# Tuning an antibody Fv against an Acidaminococcus DUF370 protein

The surface this Fv covers is mostly a loop and the end of the strand leading into it, where acidic and hydrophobic side chains sit beside exposed backbone. It belongs to a DUF370 domain-containing protein from Acidaminococcus.

Target: MYLHVGNNYVVRCDEIIGIFDIRNKRTNIYRFFLKPRLGTDQVIDLTGDFPAASCVVTRDKIILSGISSRTLRKR

Starting Fv: VH: QVQLVQSGAEVKKPGASVKVSCKASGYTSTAAEAHWVRQAPGQGLEWMGRIKIDNGDTKYAPRLQDRVTMTRDTSTSTVYMELSSLRSEDTAVYYCARLEIGRNKYYWGQGTTVTVSS VL: DVVMTQSPLSLPVTLGQPASISCKSSQSYVADEGRTGLHWFQQRPGQSPRRLIYKDGTRSSGVPDRFSGSGSGTDFTLKISRVEAEDVGVYYCMQVLPSLYTFGQGTRLEIK

A model of the two together, with the target as the first chain:
Amino acid sequence: MYLHVGNNYVVRCDEIIGIFDIRNKRTNIYRFFLKPRLGTDQVIDLTGDFPAASCVVTRDKIILSGISSRTLRKR
Amino acid sequence: QVQLVQSGAEVKKPGASVKVSCKASGYTSTAAEAHWVRQAPGQGLEWMGRIKIDNGDTKYAPRLQDRVTMTRDTSTSTVYMELSSLRSEDTAVYYCARLEIGRNKYYWGQGTTVTVSS
Amino acid sequence: DVVMTQSPLSLPVTLGQPASISCKSSQSYVADEGRTGLHWFQQRPGQSPRRLIYKDGTRSSGVPDRFSGSGSGTDFTLKISRVEAEDVGVYYCMQVLPSLYTFGQGTRLEIK
């Protein structure tokens, strides 16, 4: 029912629209979706001092996680 | 806004221990990490370790891990750093720095001077 | 063991001129083996440090746009486009690995 996305944060699986790899900043998901929204209330950044590896897009929020999209999808 | 207030200056003899506190006030969260950083007179910054506020998980600099202990008390929003077996080279200003993860912002304490002299 | 090497260690600059500080890490980011970040801190005389630039080159809140960070892998640069009197202080890079945070030696910026 819930996906653990780091820092004891969980997201309801039925609210997840997609899980994307954002390590490559040349991708369309990074350039045209994520980058324009950085620094807004839509983005919850769980990465602290580390670069984000993935973003988890929900109905309401975009969650930046240090856990890779490959690992999150296997959970 | 978060403010960090550290305990006062300490004078210690070699072989003793010191415990420095760092109390956070304002809008704090448990999605936070506290770091301890020291600076010997005339020297650069040295990272000592960090503690996660939510679960108390610690990581210490390898050169200090046998002598340093970090703890937190979530009820008082206070973190502690204890350094044992003090030597003269441990004379430094000790800073706490709190990272509020959701804000991506560090808050710094005023520093605590610890003097180790024979 | 990570060694962070800053250059120069002393940087006298004329007001209004640009300044550039290099930071080189002995260990690079490895995407699938670990996560790294590089941050820049400023310590003005008599003050606690403050973060200027974090991870992907992002300026911290309240940091003027004359400060910029760049670089990747093992080579990173902090630039100040026009040095002002308030920029006097010591600048540190810090690399973050999952098990270890490491500061560079510091670069002392002074107005000549």

Binder residues are marked HC (heavy chain) or LC (light chain), and unmarked residues are the target's. Numbering is sequential along each chain, with no antibody scheme applied.

At the start, D49 is surrounded by HC Y106, LC Y101, LC H39 and LC R51, with the like charge of HC E33 nearby. F50 rests against the LC loops. LC K55 forms a salt bridge with D45 and hydrogen bonds with T47 and the backbone of G48 and F50.

All structures and binding effects here are computed, not measured. Each mutant is built on the incumbent, the best design so far, and compared with it.

## HC A31F

HC A31, in CDR-H1, has no steady contact with the target. The binder bearing HC A31F is predicted to perform like the incumbent. The phenylalanine reaches N7 and L46, but the added packing brings no clear benefit here, and alanine stays.

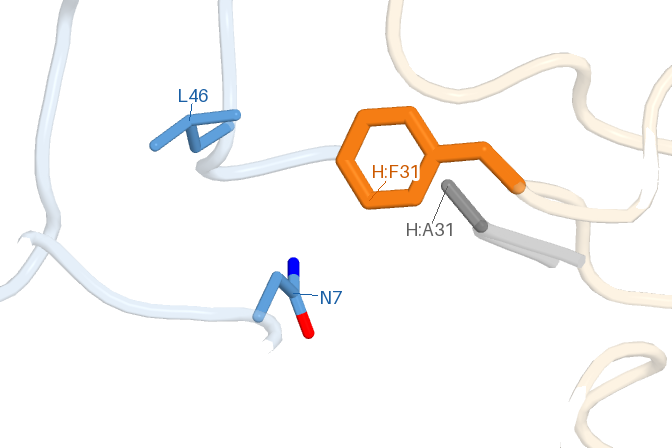
HC A31F beside N7 and L46, with the old side chain gray, the new one orange and target residues blue. In every panel, a dashed line is a polar contact in that particular model; the text follows the consensus of the predictions, so the two can differ.

## HC L99V

HC L99, in CDR-H3, lies against G48. The computed call on valine: worse. The mutant cannot be placed on the target with confidence, so the reason is an inference. Glycine has no side chain to meet a partner halfway, and valine may be too short to reach it.

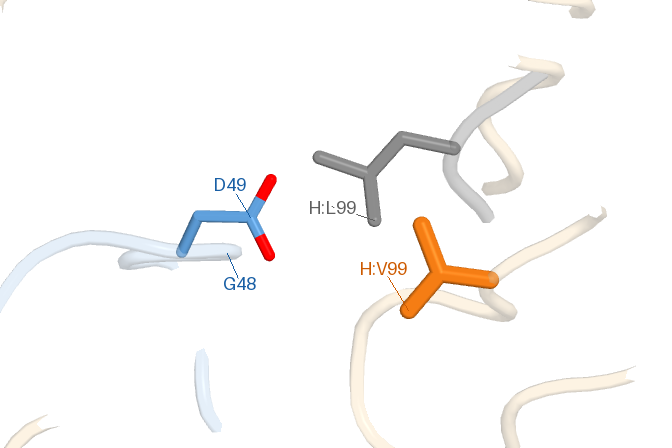
HC L99V with G48 and D49.

## LC Y101N

LC Y101, in CDR-L3, both hydrogen bonds to D49 and presses against it. In this model, asparagine appears to leave the Fv worse at binding. No reliable bound structure emerges. Asparagine can donate hydrogen bonds too, but it probably lacks the reach.

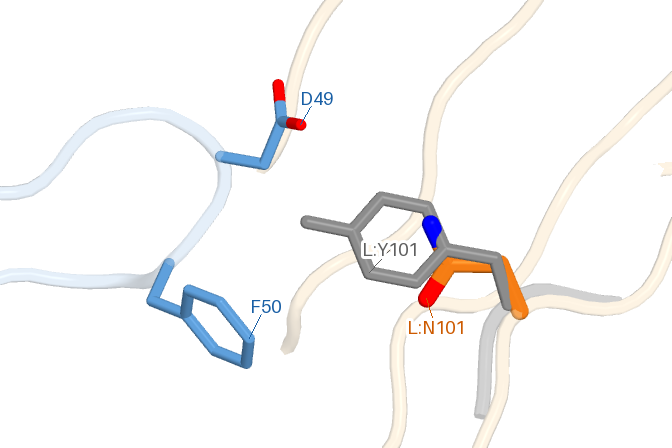
LC Y101N laid onto the earlier design's pose, near D49 and F50.

## HC Y106F

HC Y106, in CDR-H3, also touches and hydrogen bonds to D49, and this change removes only its hydroxyl. The predicted effect on the binder's hold: looser. The mutant's placement is uncertain, but the chemistry suggests that the carboxylate needs a donor here as well as a ring. Tyrosine stays.

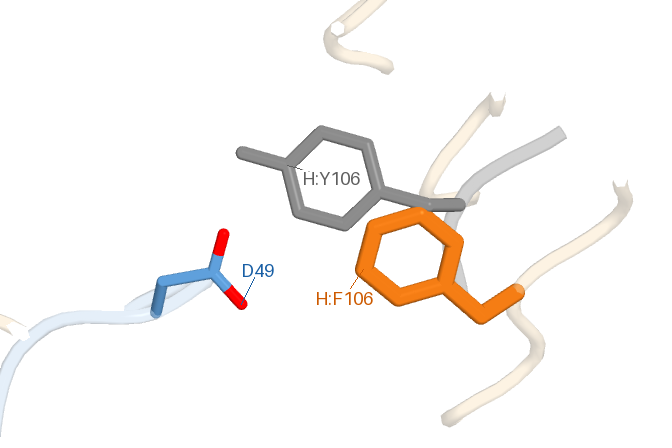
HC Y106F next to D49.

## LC A31Y

LC A31, in CDR-L1, makes no consistent target contact. Next to the incumbent, the LC A31Y mutant is predicted to bind better.

The tyrosine settles against F50 and P51, both good partners for an aromatic ring. Nearby, LC E33 now touches R23, and LC R35 touches R23 and P51, so some of the benefit may come from seating the whole CDR. This mutant becomes the incumbent.

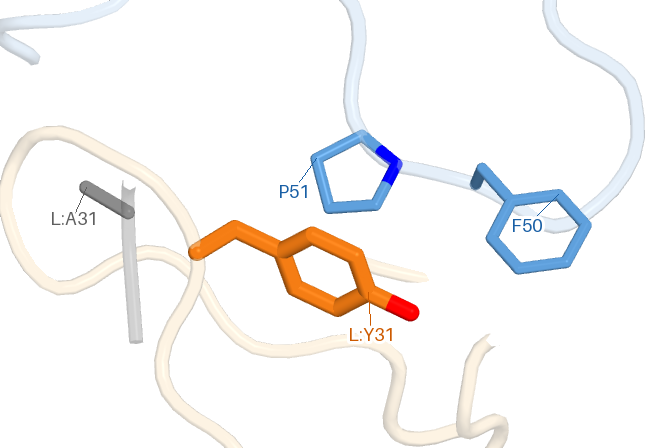
LC A31Y with F50 and P51, the old binder laid onto the new pose.

## LC G37S

LC G37, in CDR-L1, only grazes P51. Incorporating serine is expected to leave affinity about the same. It hydrogen bonds to the D49 backbone and meets P51, while LC K55 gains contact with D49. These additions don't explain the tie, and glycine is kept.

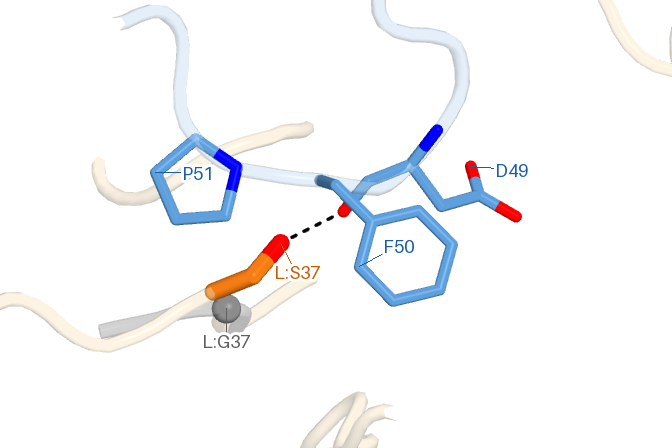
LC G37S beside D49, F50 and P51.

## LC G57E

LC G57, in CDR-L2, has no stable partner on the target. The binder bearing LC G57E outperforms the incumbent in the prediction.

The glutamate hydrogen bonds to Y30, a helical residue outside the central loop. LC K55 picks up packing against D49, while LC R51 loses its salt bridge to it. An acid plausibly suits this spot because K25 and K35 lie nearby. The change is carried forward with LC A31Y.

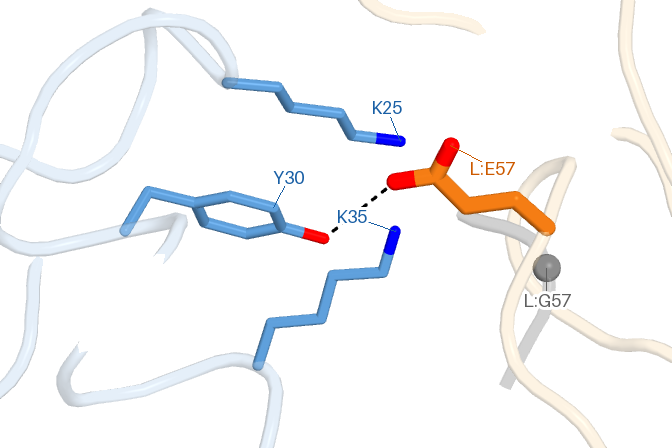
LC G57E with K25, Y30 and K35.

## HC L99V on the LC A31Y/G57E background

HC L99 still rests on G48. The computed call on shortening it to valine: far worse.

Valine merely brushes D49. HC N104 loses its packing with D45 and its bond to the G48 backbone, and LC H39 moves its hydrogen bond from the backbone of D49 to the side chain. A new salt bridge from LC E57 to K35 does not compensate. Leucine probably helps position the target loop for its neighbours.

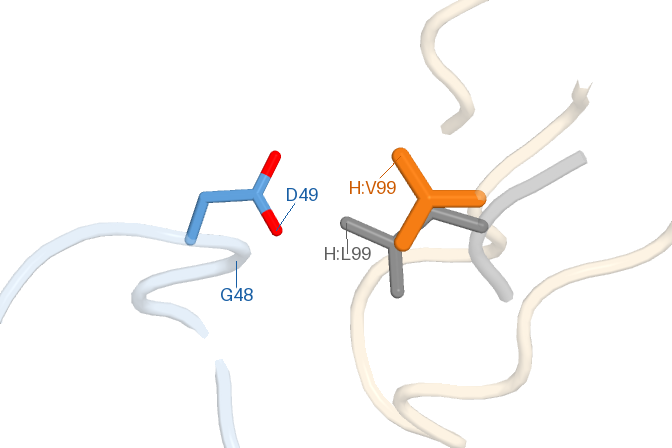
HC L99V on this background, near G48 and D49.

## LC E57K

LC E57 hydrogen bonds to Y30, and lysine reverses its charge. In this model, the change appears to leave the Fv much worse at binding. There is no trustworthy pose to inspect, but repulsion from K25 and K35 would fit both this result and glutamate's advantage over glycine.

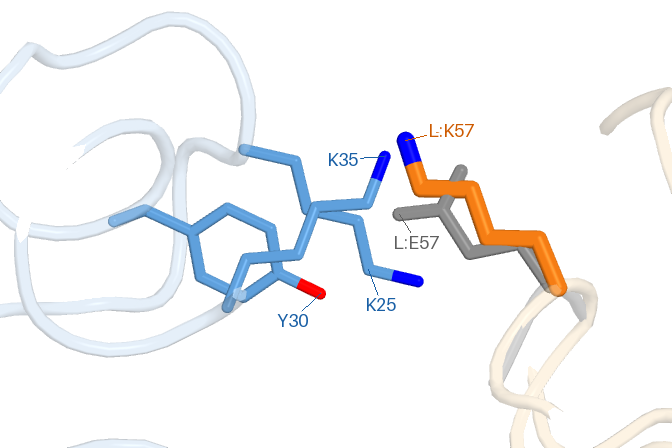
LC E57K laid onto the earlier design's pose, with K25, Y30 and K35.

## LC Y101N on the LC A31Y/G57E background

In the incumbent, LC Y101 retains its hydrogen bond and packing with D49. The predicted effect of asparagine on the binder's hold: far looser. The short side chain makes no lasting target contact, which supports the idea that reach matters. LC E57 pairs with K35 without rescuing the mutant.

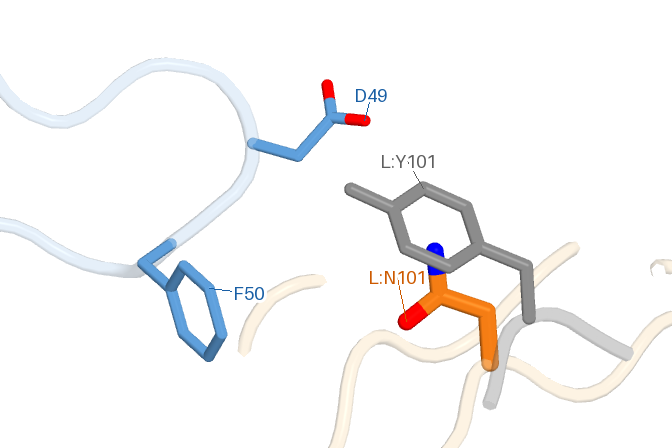
LC Y101N on this background, beside D49 and F50.

## HC I101V

HC I101, in CDR-H3, leans on L46. Next to the incumbent, the valine mutant is modelled to bind about equally well. Valine keeps the L46 contact, so isoleucine's extra carbon seems dispensable. The incumbent stands.

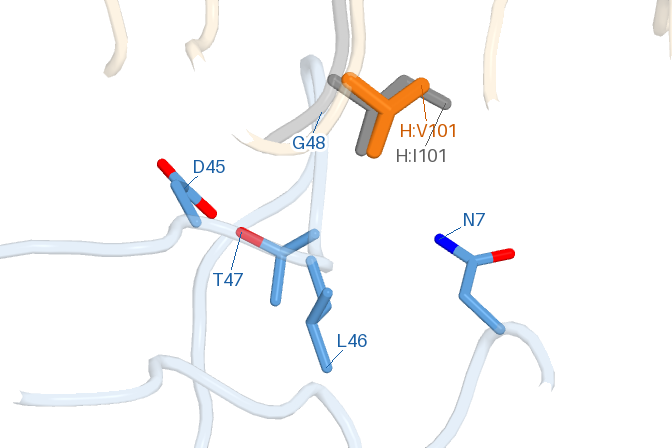
HC I101V with N7, D45, L46, T47 and G48.

## LC E33Y

LC E33, in CDR-L1, sits against R23. Incorporating tyrosine is not expected to alter affinity appreciably.

The ring touches R23 and N24, LC D32 gains contact with R23, and LC R35 reaches K25. However, LC Y31 comes off F50 and LC R35 loses a hydrogen bond to the P51 backbone. The gains and losses may cancel, and the change is not kept.

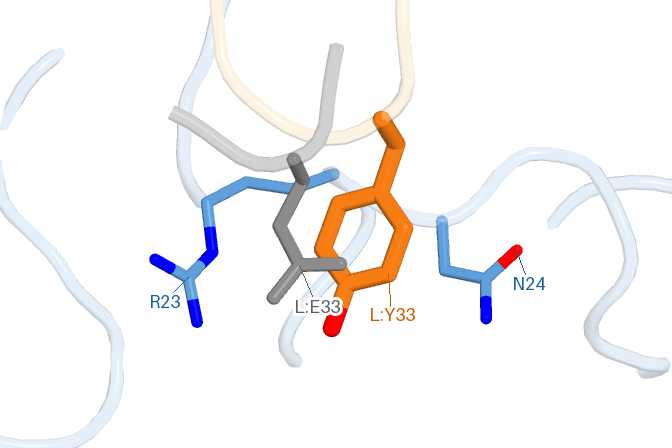
LC E33Y next to R23 and N24.

## LC Y101R

This change replaces LC Y101, which packs and hydrogen bonds with D49, with a long cation. The binder bearing LC Y101R is predicted to roughly match the incumbent.

Arginine forms a salt bridge with D49 and lies against F50. HC L99 gains contact with D49, HC I101 with G48, and LC E57 bridges to K35, while HC Y106 loses its packing with D49. Unlike asparagine, arginine is apparently long enough to do tyrosine's job. With no clear advantage, tyrosine stays.

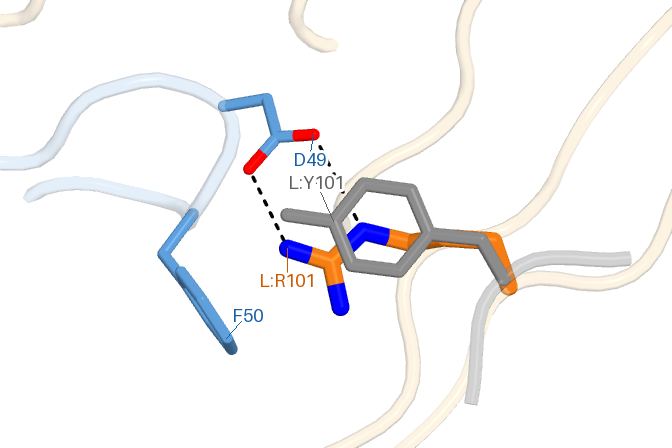
LC Y101R with D49 and F50.

## LC E33H

Histidine replaces LC E33, the glutamate resting on R23. The computed call: no real difference. Like tyrosine, it touches R23 and N24, which suggests a tolerant position where reaching N24 adds little. Glutamate remains.

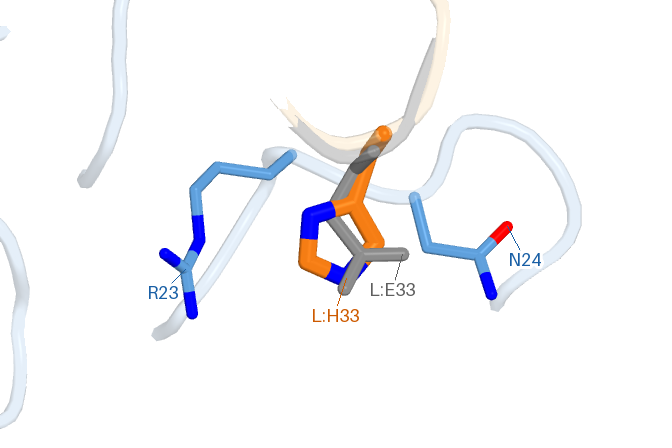
LC E33H beside R23 and N24.

## HC N104L

HC N104, in CDR-H3, packs against D45 and hydrogen bonds to both D45 and the G48 backbone. In this model, leucine appears to leave the Fv far worse at binding.

Leucine is similar in size and still touches both residues, but its side chain cannot hydrogen bond. It probably covers polar groups without satisfying them. New salt bridges from LC R51 to D49 and LC E57 to K35 do not make up the loss.

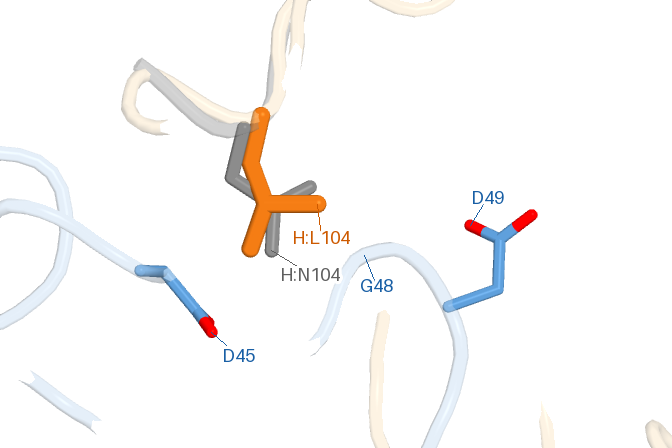
HC N104L with D45, G48 and D49.

## HC A31F on the LC A31Y/G57E background

HC A31 still lacks a steady target contact. The predicted effect of phenylalanine on the binder's hold: tighter, and the change is kept.

The ring meets N7 and L46, just as it did when it made no difference in the starting Fv, so those contacts alone don't explain the gain. Perhaps the LC changes steady the complex enough for this packing to count.

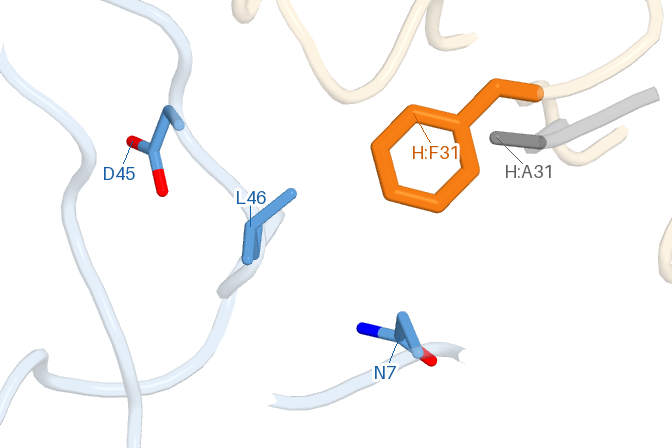
HC A31F on this background, near N7, D45 and L46.

## HC A31F with LC A31Y/G57E

This combination is the best of the series. It is predicted to bind far better than the start, with moderate confidence in the modelled interface.

Final Fv: VH: QVQLVQSGAEVKKPGASVKVSCKASGYTSTFAEAHWVRQAPGQGLEWMGRIKIDNGDTKYAPRLQDRVTMTRDTSTSTVYMELSSLRSEDTAVYYCARLEIGRNKYYWGQGTTVTVSS VL: DVVMTQSPLSLPVTLGQPASISCKSSQSYVYDEGRTGLHWFQQRPGQSPRRLIYKDETRSSGVPDRFSGSGSGTDFTLKISRVEAEDVGVYYCMQVLPSLYTFGQGTRLEIK

Some contacts differ in this model. LC E57 forms a salt bridge with K35 instead of bonding to Y30, LC D32 pairs with R23, and LC T58 touches L38. LC Y31 shows no steady direct contact, so its contribution may be indirect.

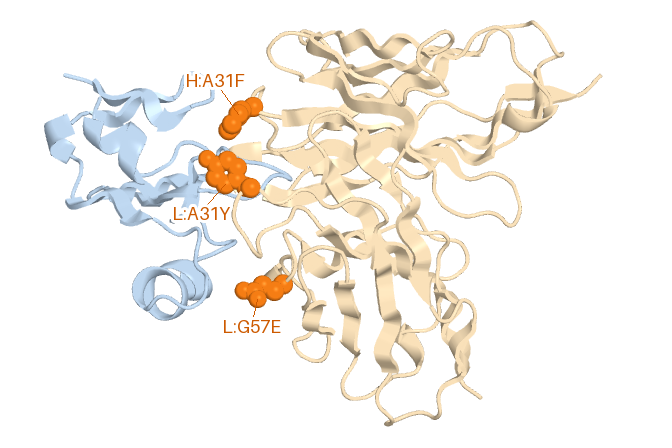
The final complex, with the target pale blue, the binder pale orange and side chains that differ from the start as orange spheres.

## What this target wants from a binder

The predictions favor a polar core around the stretch from D45 to F50. D49 wants long hydrogen bond donors: tyrosine at HC 106, and tyrosine or arginine at LC 101. D45 and the G48 backbone want asparagine at HC 104, and G48 wants the reach of leucine at HC 99. LC K55 and LC H39 also bond to this stretch, though neither is varied here.

Around that core, the predictions favor an acid at LC 57 facing Y30 and K35, and tyrosine at LC 31 near F50 and P51. With those in place, they also favor phenylalanine at HC 31 against N7 and L46. LC 33, LC 37 and HC 101 tolerate the changes tried without clear gain.

The models argue against shortening HC L99, putting a short side chain at LC 101, removing the hydrogen bonding groups of HC Y106 or HC N104, and placing a positive charge at LC 57. Extra salt bridges elsewhere do not make up for lost core contacts in these predictions.